User: What is the target, and where does the nanobody sit on it? Here are the sequences.

Target: MFKYLFLITSFLLLGCQNNLGTEGLEYAKNPDGSYDKTIIVNYVGKEKNVIIPDYVTEIGYGAFRDYELTSVSIPNSVTEIGDYAFVYNQLTSVTIPDSVTKIGVWAFAVNQLTSVTIPDSLTKIEEGAFRGNELTSVTIPDSVTEIGEGAFYSNQLTSVTIPNSVTEIGDYAFRGNELTSVTIPDSVTKIRGWAFSGNKLTSVSIPNSVTEIGDGAFNDSVKIERR

Starting nanobody: QVQLVESGGGLAKPGGSLRLSCVATGTFRSIGDMGWYRQAPGKDRELVAEITRFGNTNYADSVKGRFTISRDDAKNAVYLQMSDLKSEDTAVYYCNIDPDVSFGGGYRSKSYWGQGTRVTVSS

Predicted structure:
């Protein structure tokens, strides 16, 4: 399950440091034992308002897990946010830079986010990436083809915009929200189990392209209309 | 490991009331959504009520207006207040929760079910 790799990148950002970031950041090690300050792997500081230095390109696996963070400043140099990177914090907002091309499994799970702008470069919203927040709406970028298991489970969504690029909606993806309607695009072929259970839907129009509707994908009371 | 203990079932007369309780114990970080399901003899298990971590509720049409689900996160418990009971409410009632359990240095959600508590409504 662990595909976490230490990478030595061509972007050794030397000599352009204009901030040191919040004290307590820990960095990956290069093969020679020196530190690669482009990759944060842990946080041992006490500040709940974290500033990540502008030489960082990757926030590693679980780097800020369960630190009661209330805010984080993520610089435009960051391209990857790892699995569990900010899980179990108290973030009420976050600016995810356009440079970010990967947001990992459970990366922002169990925070207090009321909104989020998902970067246009993501091709998949990973398992649980935004589960257990307070999101009231979300727009999924046209780059996304897959919405992962539980990606938005247990939020407060009253609306969601699913783009024509999405082909698969994963197990539990929108379970436990407040949706009163949803448009399923013609691109979708799979709606997996419990994907929209626990919402406020009374009916849904399902395109003929959908060949798989998983068990419990909609509450029993929801009228399914094929188109 | 998580364990669920239901209680509060029993015999009731039509029009009566019962209160079901389900308490989760074990090692977990937090609990997301909680719910009650029921299974009458020879039938599939069906949703009765569910409640999100934010307190938003969803009810089966057959129980709406008669049953109330609630939760107490300090006790890791979910409750079902059943009122105006009818013979068709006779079933084994199961609680279901999705706690965040430790997994490989991170977390996962896994669905857990109680052993069931029987409710019998008869004249």
């Amino acid at each position: 399950m662990f595909k976490y790799l230490f990478l030595i990148t061509s972007f050794l950002l030397l000599g352009c440091q204009n901030n040191l970031g919040t004290e307590g950041l820990e960095y990956a090690k290069n093969p020679d034992g020196s530190y690669d300050k482009t990759i944060i792997v842990n946080y041992v500081g006490k500040e709940k308002n974290v500033i990540i230095p502008d030489y960082v390109t990757e926030i590693g696996y679980g780097a800020f897990r369960d630190y009661e963070l209330t805010s984080v400043s993520i610089p435009n140099s960051v391209t990857e946010i790892g699995d569990y990177a900010f899980v179990y914090n108290q973030l009420t907002s976050v600016t995810i830079p356009d440079s970010v091309t990967k947001i990992g499994v459970w990366a922002f799970a169990v925070n207090q986010l009321t909104s989020v702008t998902i970067p246009d470069s993501l091709t998949k919203i990973e398992e649980g990436a935004f589960r257990g927040n307070e999101l009231t709406s979300v727009t999924i970028p046209d780059s996304v083809t897959e919405i992962g298991e539980g990606a938005f489970y247990s939020n407060q969504l009253t609306s969601v915009t699913i783009p024509n690029s999405v082909t698969e909606i994963g197990d539990y993806a929108f379970r436990g929200n407040e949706l009163t309607s949803v448009t399923i695009p013609d691109s979708v072929t799979k709606i997996r189990g419990w994907a929209f259970s626990g919402n406020k839907l009374t009916s849904v129009s399902i395109p003929n392209s959908v060949t798989e509707i998983g068990d419990g994908a909609f509450n029993d009371s929801v009228k399914i209309e094929r188109r | 490991q998580v364990q669920l203990v239901e209680s509060g079932g029993g015999l009731a007369k039509p029009g009566g009331s019962l209160r079901l309780s389900c308490v989760a114990t074990g090692t977990f970080r937090s609990i997301g959504d909680m719910g009650w399901y029921r299974q009458a003899p020879g039938k599939d298990r069906e949703l009765v009520a569910e409640i999100t971590r934010f307190g938003n509720t969803n009810y089966a049409d057959s129980v709406k207006g008669r049953f109330t689900i609630s939760r107490d996160d300090a006790k890791n418990a979910v409750y079902l207040q059943m009122s105006d009971l009818k013979s068709e409410d006779t079933a084994v009632y199961y609680c279901n929760i999705d706690p965040d359990v430790s997994f490989g240095g991170g977390y996962r959600s896994k669905s857990y079910w109680g052993q069931g508590t029987r409710v019998t409504v008869s004249s």

Reply: The target is a cell surface protein from Vibrionaceae. The site spans loops that mix aromatic residues, such as Tyr88, Trp106 and Tyr153, with charged ones, such as Arg65, Asp66, Arg131 and Arg175. All three of the nanobody's binding loops, the CDRs, reach it. Numbering runs sequentially along each chain and follows no antibody scheme. Every structure and binding effect here is computed, not measured.

User: What does D33L do in the first round?

Reply: The modelled interaction gets much stronger. In CDR1, Asp33 lies against the target's Tyr153 and hydrogen-bonds to its Ser154. Leu33 instead rests on target Arg175 and bonds to Tyr153 through its backbone. The binder's Glu50 also gains a hydrogen bond to target Asn219, and its Arg53 gains bonds to the backbone of target Gly132 and Asn133. Leucine may suit this spot because it is cheaper to shield from water than a charged group. This design becomes the running best.

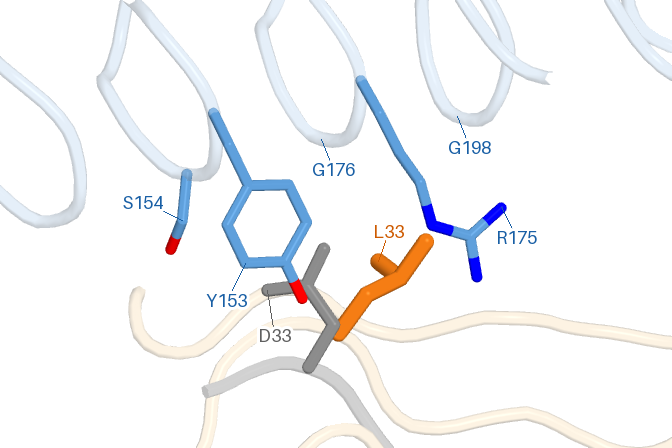
D33L near target Tyr153, Ser154 and Arg175, with the old side chain gray, the new one orange and target residues blue. Each close-up shows one of several predicted models, with close polar atoms joined by dashes; the description keeps to bonds found in a majority of the models.

User: What about L33W+F54Y+D98Y?

Reply: It makes the modelled interaction much weaker, with no reliable pose. Large rings replace the binder's Leu33 and Asp98, which both touch target Tyr153 and Arg175, so crowding is plausible. In CDR2, Phe54 gains a hydroxyl where it meets target Glu134, Asn155 and Gln156. This round cannot separate the three effects.

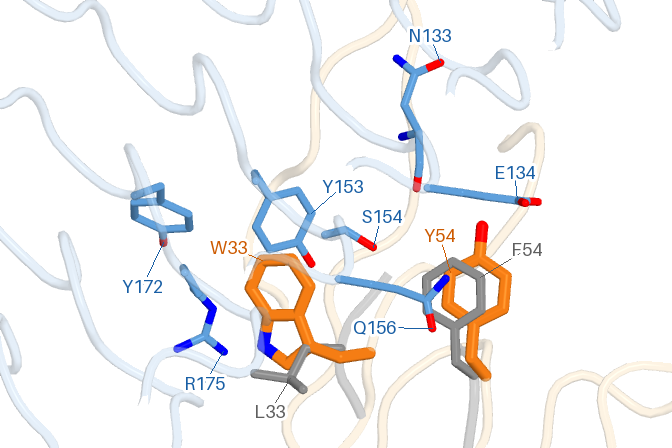
F54Y and L33W overlaid on the earlier pose, near target Glu134, Tyr153, Gln156 and Arg175.

User: How does R53I+F54N+G105F fare?

Reply: The modelled interaction is far weaker, and the binder's placement becomes uncertain. Isoleucine cannot reproduce binder Arg53's hydrogen bonds to target Gly132, Asn133 and Ser154, and asparagine removes the neighbouring ring. In CDR3, phenylalanine may disturb Gly105's backbone bonds to target Tyr61 and Arg65. Any of these could contribute.

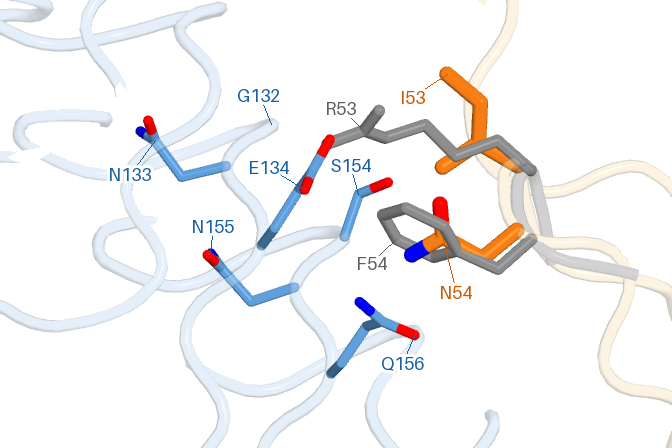
F54N and R53I overlaid on the earlier pose, beside target Gly132, Asn133, Glu134 and Ser154.

User: And L33D+D98P+G105I?

Reply: These weaken the modelled interaction greatly and leave no dependable pose. The binder gives up Leu33, along with Asp98's salt bridge to target Arg175. Proline and isoleucine also restrict the backbone, which could reshape CDR3.

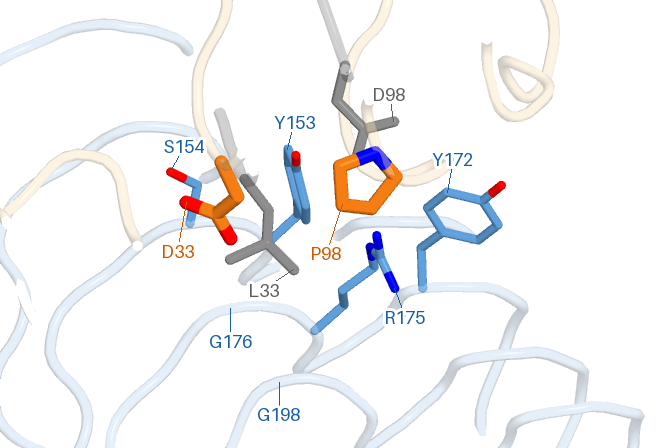
L33D and D98P overlaid on the earlier pose, near target Tyr153, Tyr172 and Arg175.

User: What happens with R29S+N58L+G106T?

Reply: The modelled interaction gets much weaker, and no convincing arrangement emerges. Serine cannot keep the salt bridge from CDR1's Arg29 to target Asp66. Leucine lacks the amide of CDR2's Asn58, which hydrogen-bonds to target Lys200 and the Asn199 backbone. Binder Gly106 only grazes the target, though its flexibility might matter.

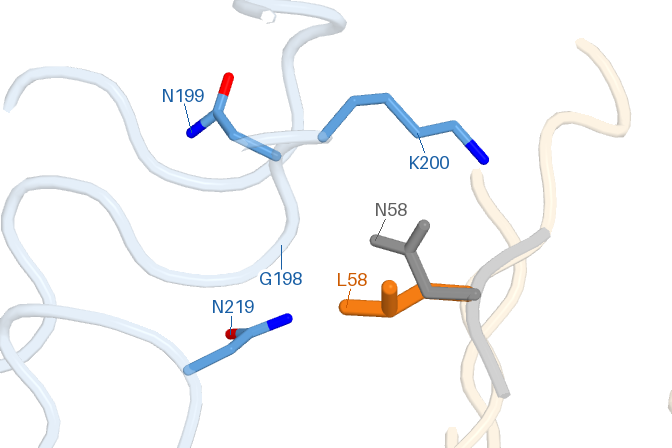
N58L overlaid on the earlier pose, beside target Asn199, Lys200 and Asn219.

User: What does D98Y do alone?

Reply: By itself it makes the modelled interaction far weaker, with no trustworthy pose. In CDR3, Asp98 hydrogen-bonds to target Tyr153 and pairs with the positive charge of target Arg175. Tyrosine is neutral and much larger, so the spot probably needs a small acid. This edit could have been enough to cause the second round's loss.

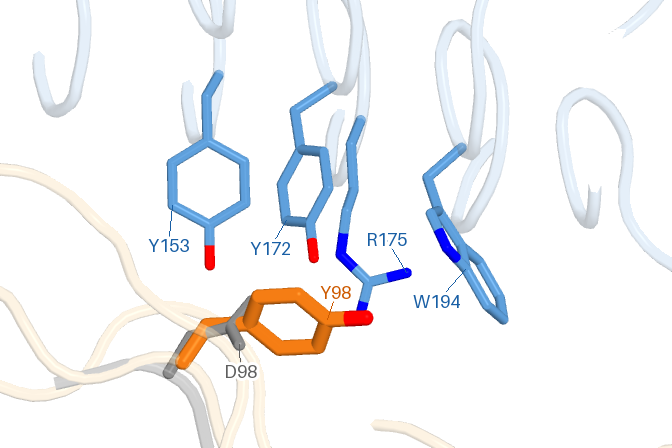
D98Y overlaid on the earlier pose, among target Tyr153, Tyr172, Arg175 and Trp194.

User: And R29M?

Reply: The modelled interaction weakens sharply. Binder Met29 still lies against target Tyr88, as arginine does, but the salt bridge to target Asp66 is gone. Since the packing survives, the charge appears to be what matters.

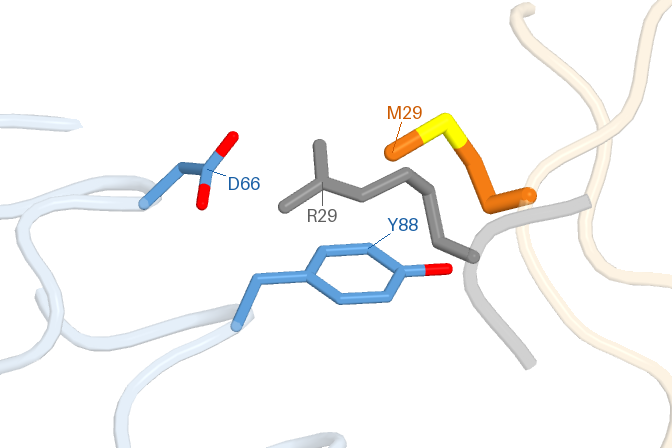
R29M beside target Asp66 and Tyr88.

User: How about S30R+T52I+D100I?

Reply: The result is a much weaker modelled interaction and an unresolved pose. In CDR3, Asp100 forms a salt bridge with target Arg131, hydrogen-bonds to its Tyr88 and touches its Trp106. Isoleucine can supply neither polar link. The other edits put a long, positive side chain beside target Val110 and enlarge binder Thr52, which hardly reaches the target. Their separate shares are unknown.

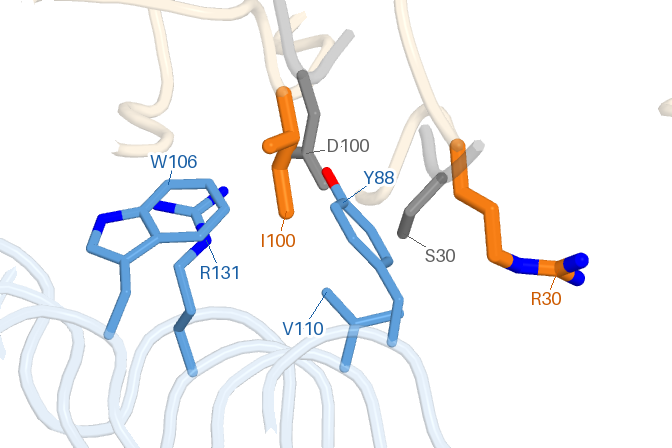
D100I and S30R overlaid on the earlier pose, near target Tyr88, Trp106, Val110 and Arg131.

User: What comes of L33Y+F54N+D98E?

Reply: The modelled interaction gets far weaker, and the binder cannot be placed with confidence. Glutamate keeps the charge at binder position 98, but its extra length may misalign it with target Tyr153 and Arg175. The ring added at binder position 33 or the one removed at 54 could equally be responsible.

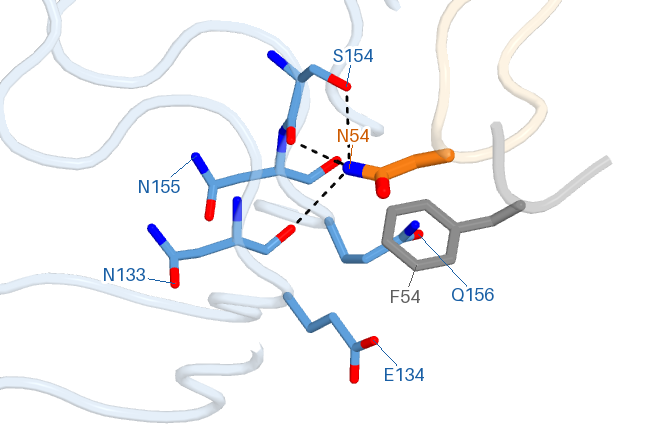
F54N near target Glu134, Asn155 and Gln156.

User: And L33F+D100R+R108G?

Reply: Again the modelled interaction is much weaker, without a reliable pose. Arginine at binder position 100 would face target Arg131, likely turning attraction into repulsion. Phenylalanine also adds bulk near target Arg175, while glycine replaces CDR3's Arg108, which merely brushes target Trp106.

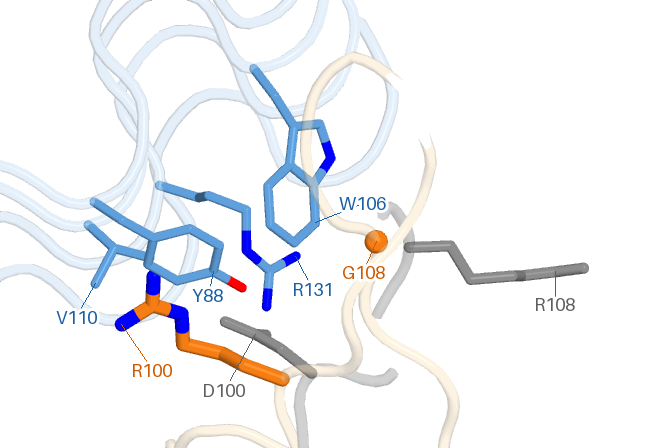
D100R and R108G overlaid on the earlier pose, near target Tyr88, Trp106 and Arg131.

User: What about R108G on its own?

Reply: The modelled interaction gets weaker, though less so than with all three edits. Either residue only skims target Trp106, yet hydrogen bonds disappear elsewhere, from binder Asp100 to target Tyr88 and from binder Gly105's backbone to target Tyr61. Glycine may loosen CDR3. The running best still carries only D33L.

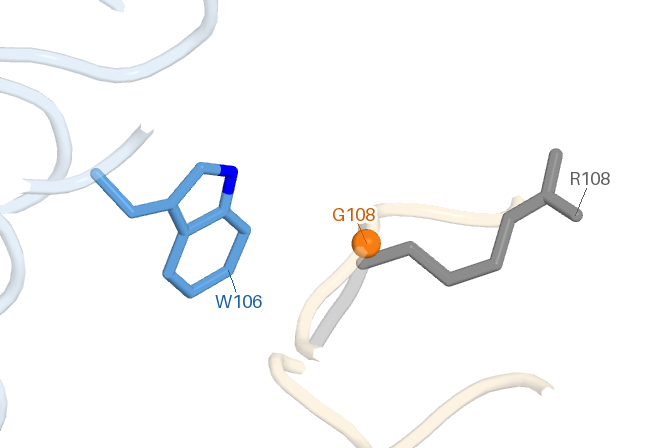
R108G beside target Trp106.

User: What does S102E+G105R+Y107F do?

Reply: Together these CDR3 edits make the modelled interaction stronger. Binder Ser102 has no steady contact, whereas Glu102 forms a salt bridge with target Arg65. Binder Arg105 keeps the backbone bond to Arg65 and leans on target Tyr61 instead of hydrogen-bonding to it. Binder Phe107 stays against target Arg65, Tyr84, Tyr88 and Trp106, and also touches Val87.

Elsewhere, binder Ser30 gains hydrogen bonds to target Tyr88, although binder Arg29 comes near the like charge of Arg65. Better packing and charge pairing may both help, but no single edit can be credited. All three join the running best.

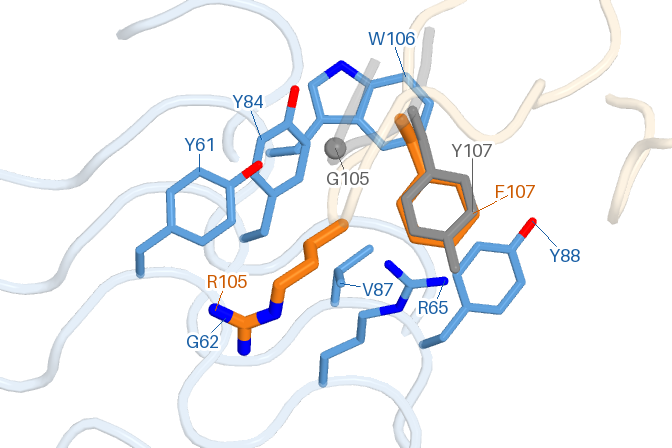
Y107F and G105R among target Tyr61, Arg65, Tyr84, Val87, Tyr88 and Trp106.

User: And S109E?

Reply: The modelled interaction becomes much weaker. In CDR3, Ser109 hydrogen-bonds to target Arg131. Glutamate might seem a natural partner for arginine, but it makes no lasting contact, and the binder's Ser30 and Asp100 lose their hydrogen bonds to target Tyr88. Perhaps it is too long, or its charge unsettles Asp100.

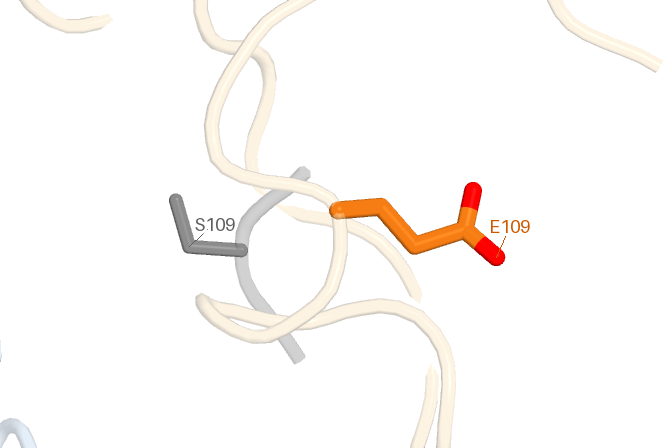
S109E with the old binder overlaid on the new pose and no target residue close enough to draw.

User: How does L33I+F54N+F107Y turn out?

Reply: It gives a far weaker modelled interaction. Binder Ile33 keeps leucine's partners, and binder Tyr107 keeps the ring's contacts while adding a hydrogen bond to target Arg65. Binder Asn54 still touches target Gln156 but loses Glu134. Hydrogen bonds also vanish from binder Glu50 to target Asn219 and from binder Arg53 to target Gly132. These scattered changes do not clearly explain so large a loss.

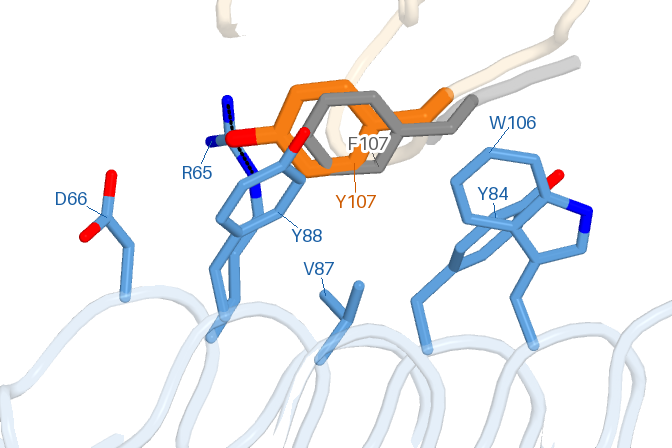
F107Y among target Arg65, Tyr84, Val87, Tyr88 and Trp106.

User: What about F54M?

Reply: The modelled interaction gets weaker. Binder Phe54 spans target Glu134 and Gln156, while methionine reaches only Glu134. Other contacts shift too, with binder Glu50 trading its bond to target Asn219 for a salt bridge with target Arg175. A flat ring probably covers this patch better than a flexible chain.

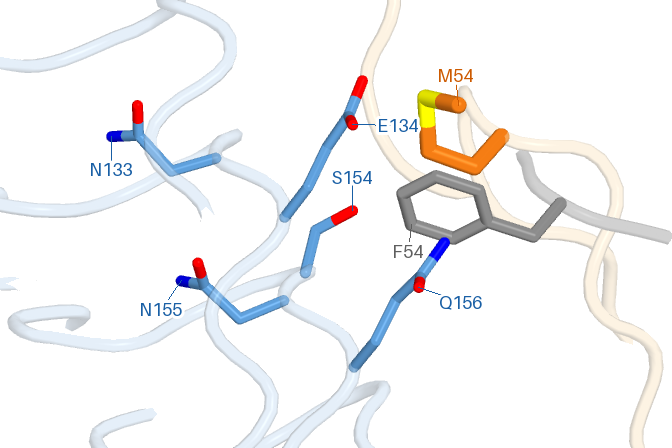
F54M beside target Glu134, Asn155 and Gln156.

User: And D100F?

Reply: This edit leaves the modelled interaction much weaker. Binder Phe100 settles against target Val87, Trp106 and Val110, but gives up the salt bridge to Arg131 and the hydrogen bond to Tyr88. Binder Ser30 loses its bonds to that tyrosine too. Nonpolar contact apparently cannot make up for the lost polar network.

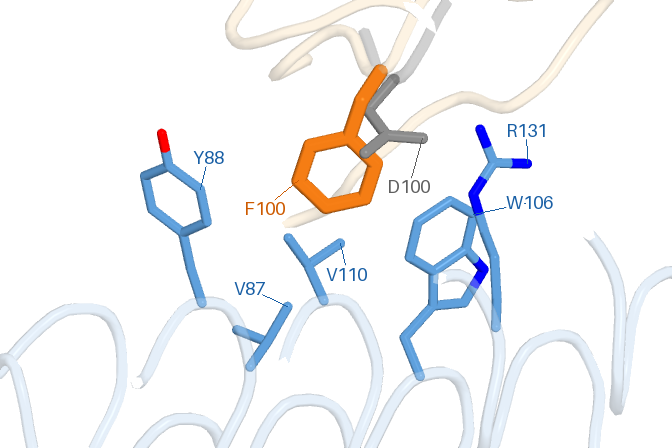
D100F among target Val87, Tyr88, Trp106, Val110 and Arg131.

User: What does S30L do?

Reply: The modelled interaction gets stronger. In CDR1, Ser30 hydrogen-bonds to target Tyr88 through both side chain and backbone. Leu30 gives up those bonds and nestles against target Val110 and Gly132. Covering that nonpolar patch seems to be worth more than bonds that water can replace. The edit joins the running best.

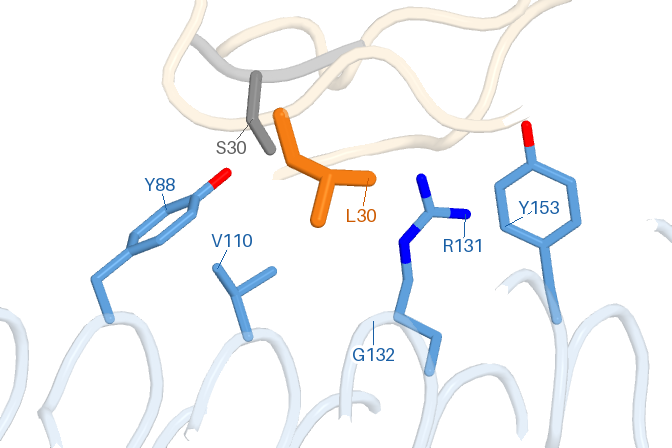
S30L near target Tyr88, Val110 and Gly132.

User: Which design is best overall?

Reply: It is the one carrying S30L+D33L+S102E+G105R+Y107F. Its modelled interaction is much stronger than the starting design's, and its interface is predicted with confidence. The salt bridge from binder Glu102 does not appear in this model, so that contact is uncertain.

Final sequence: QVQLVESGGGLAKPGGSLRLSCVATGTFRLIGLMGWYRQAPGKDRELVAEITRFGNTNYADSVKGRFTISRDDAKNAVYLQMSDLKSEDTAVYYCNIDPDVEFGRGFRSKSYWGQGTRVTVSS

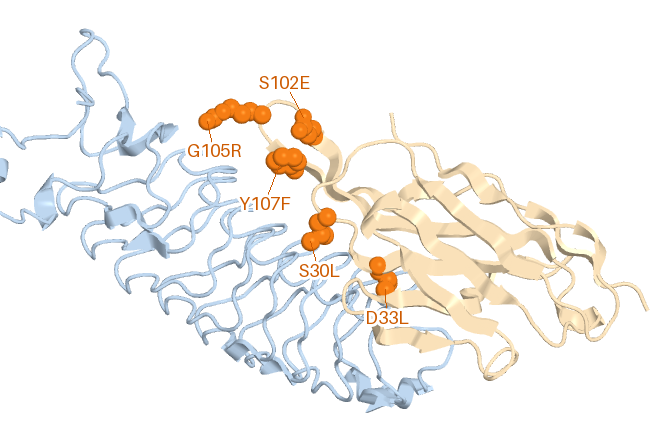
The whole final complex, with the target pale blue, the binder pale orange and side chains that differ from the start as orange spheres.

User: What does this target want from a binder?

Reply: The predictions favor matched charges: binder Arg29 against target Asp66, binder Asp98 against target Arg175, and binder Asp100 against target Arg131, supported by a small, polar Ser109 on the binder.

Around these, they favor leucine at binder positions 30 and 33, and phenylalanine at 54 across target Glu134 and Gln156. The binder's Glu102, Arg105 and Phe107 are favored as a group, with the ring lying among target Tyr84, Tyr88 and Trp106. Its Arg53 and Asn58 supply hydrogen bonds, though neither is tested alone.

The predictions disfavor trading those salt bridges for nonpolar or aromatic bulk, and placing glutamate at binder position 109 or glycine at 108. Aromatic residues at binder position 33 also look risky, although they appear only alongside other edits.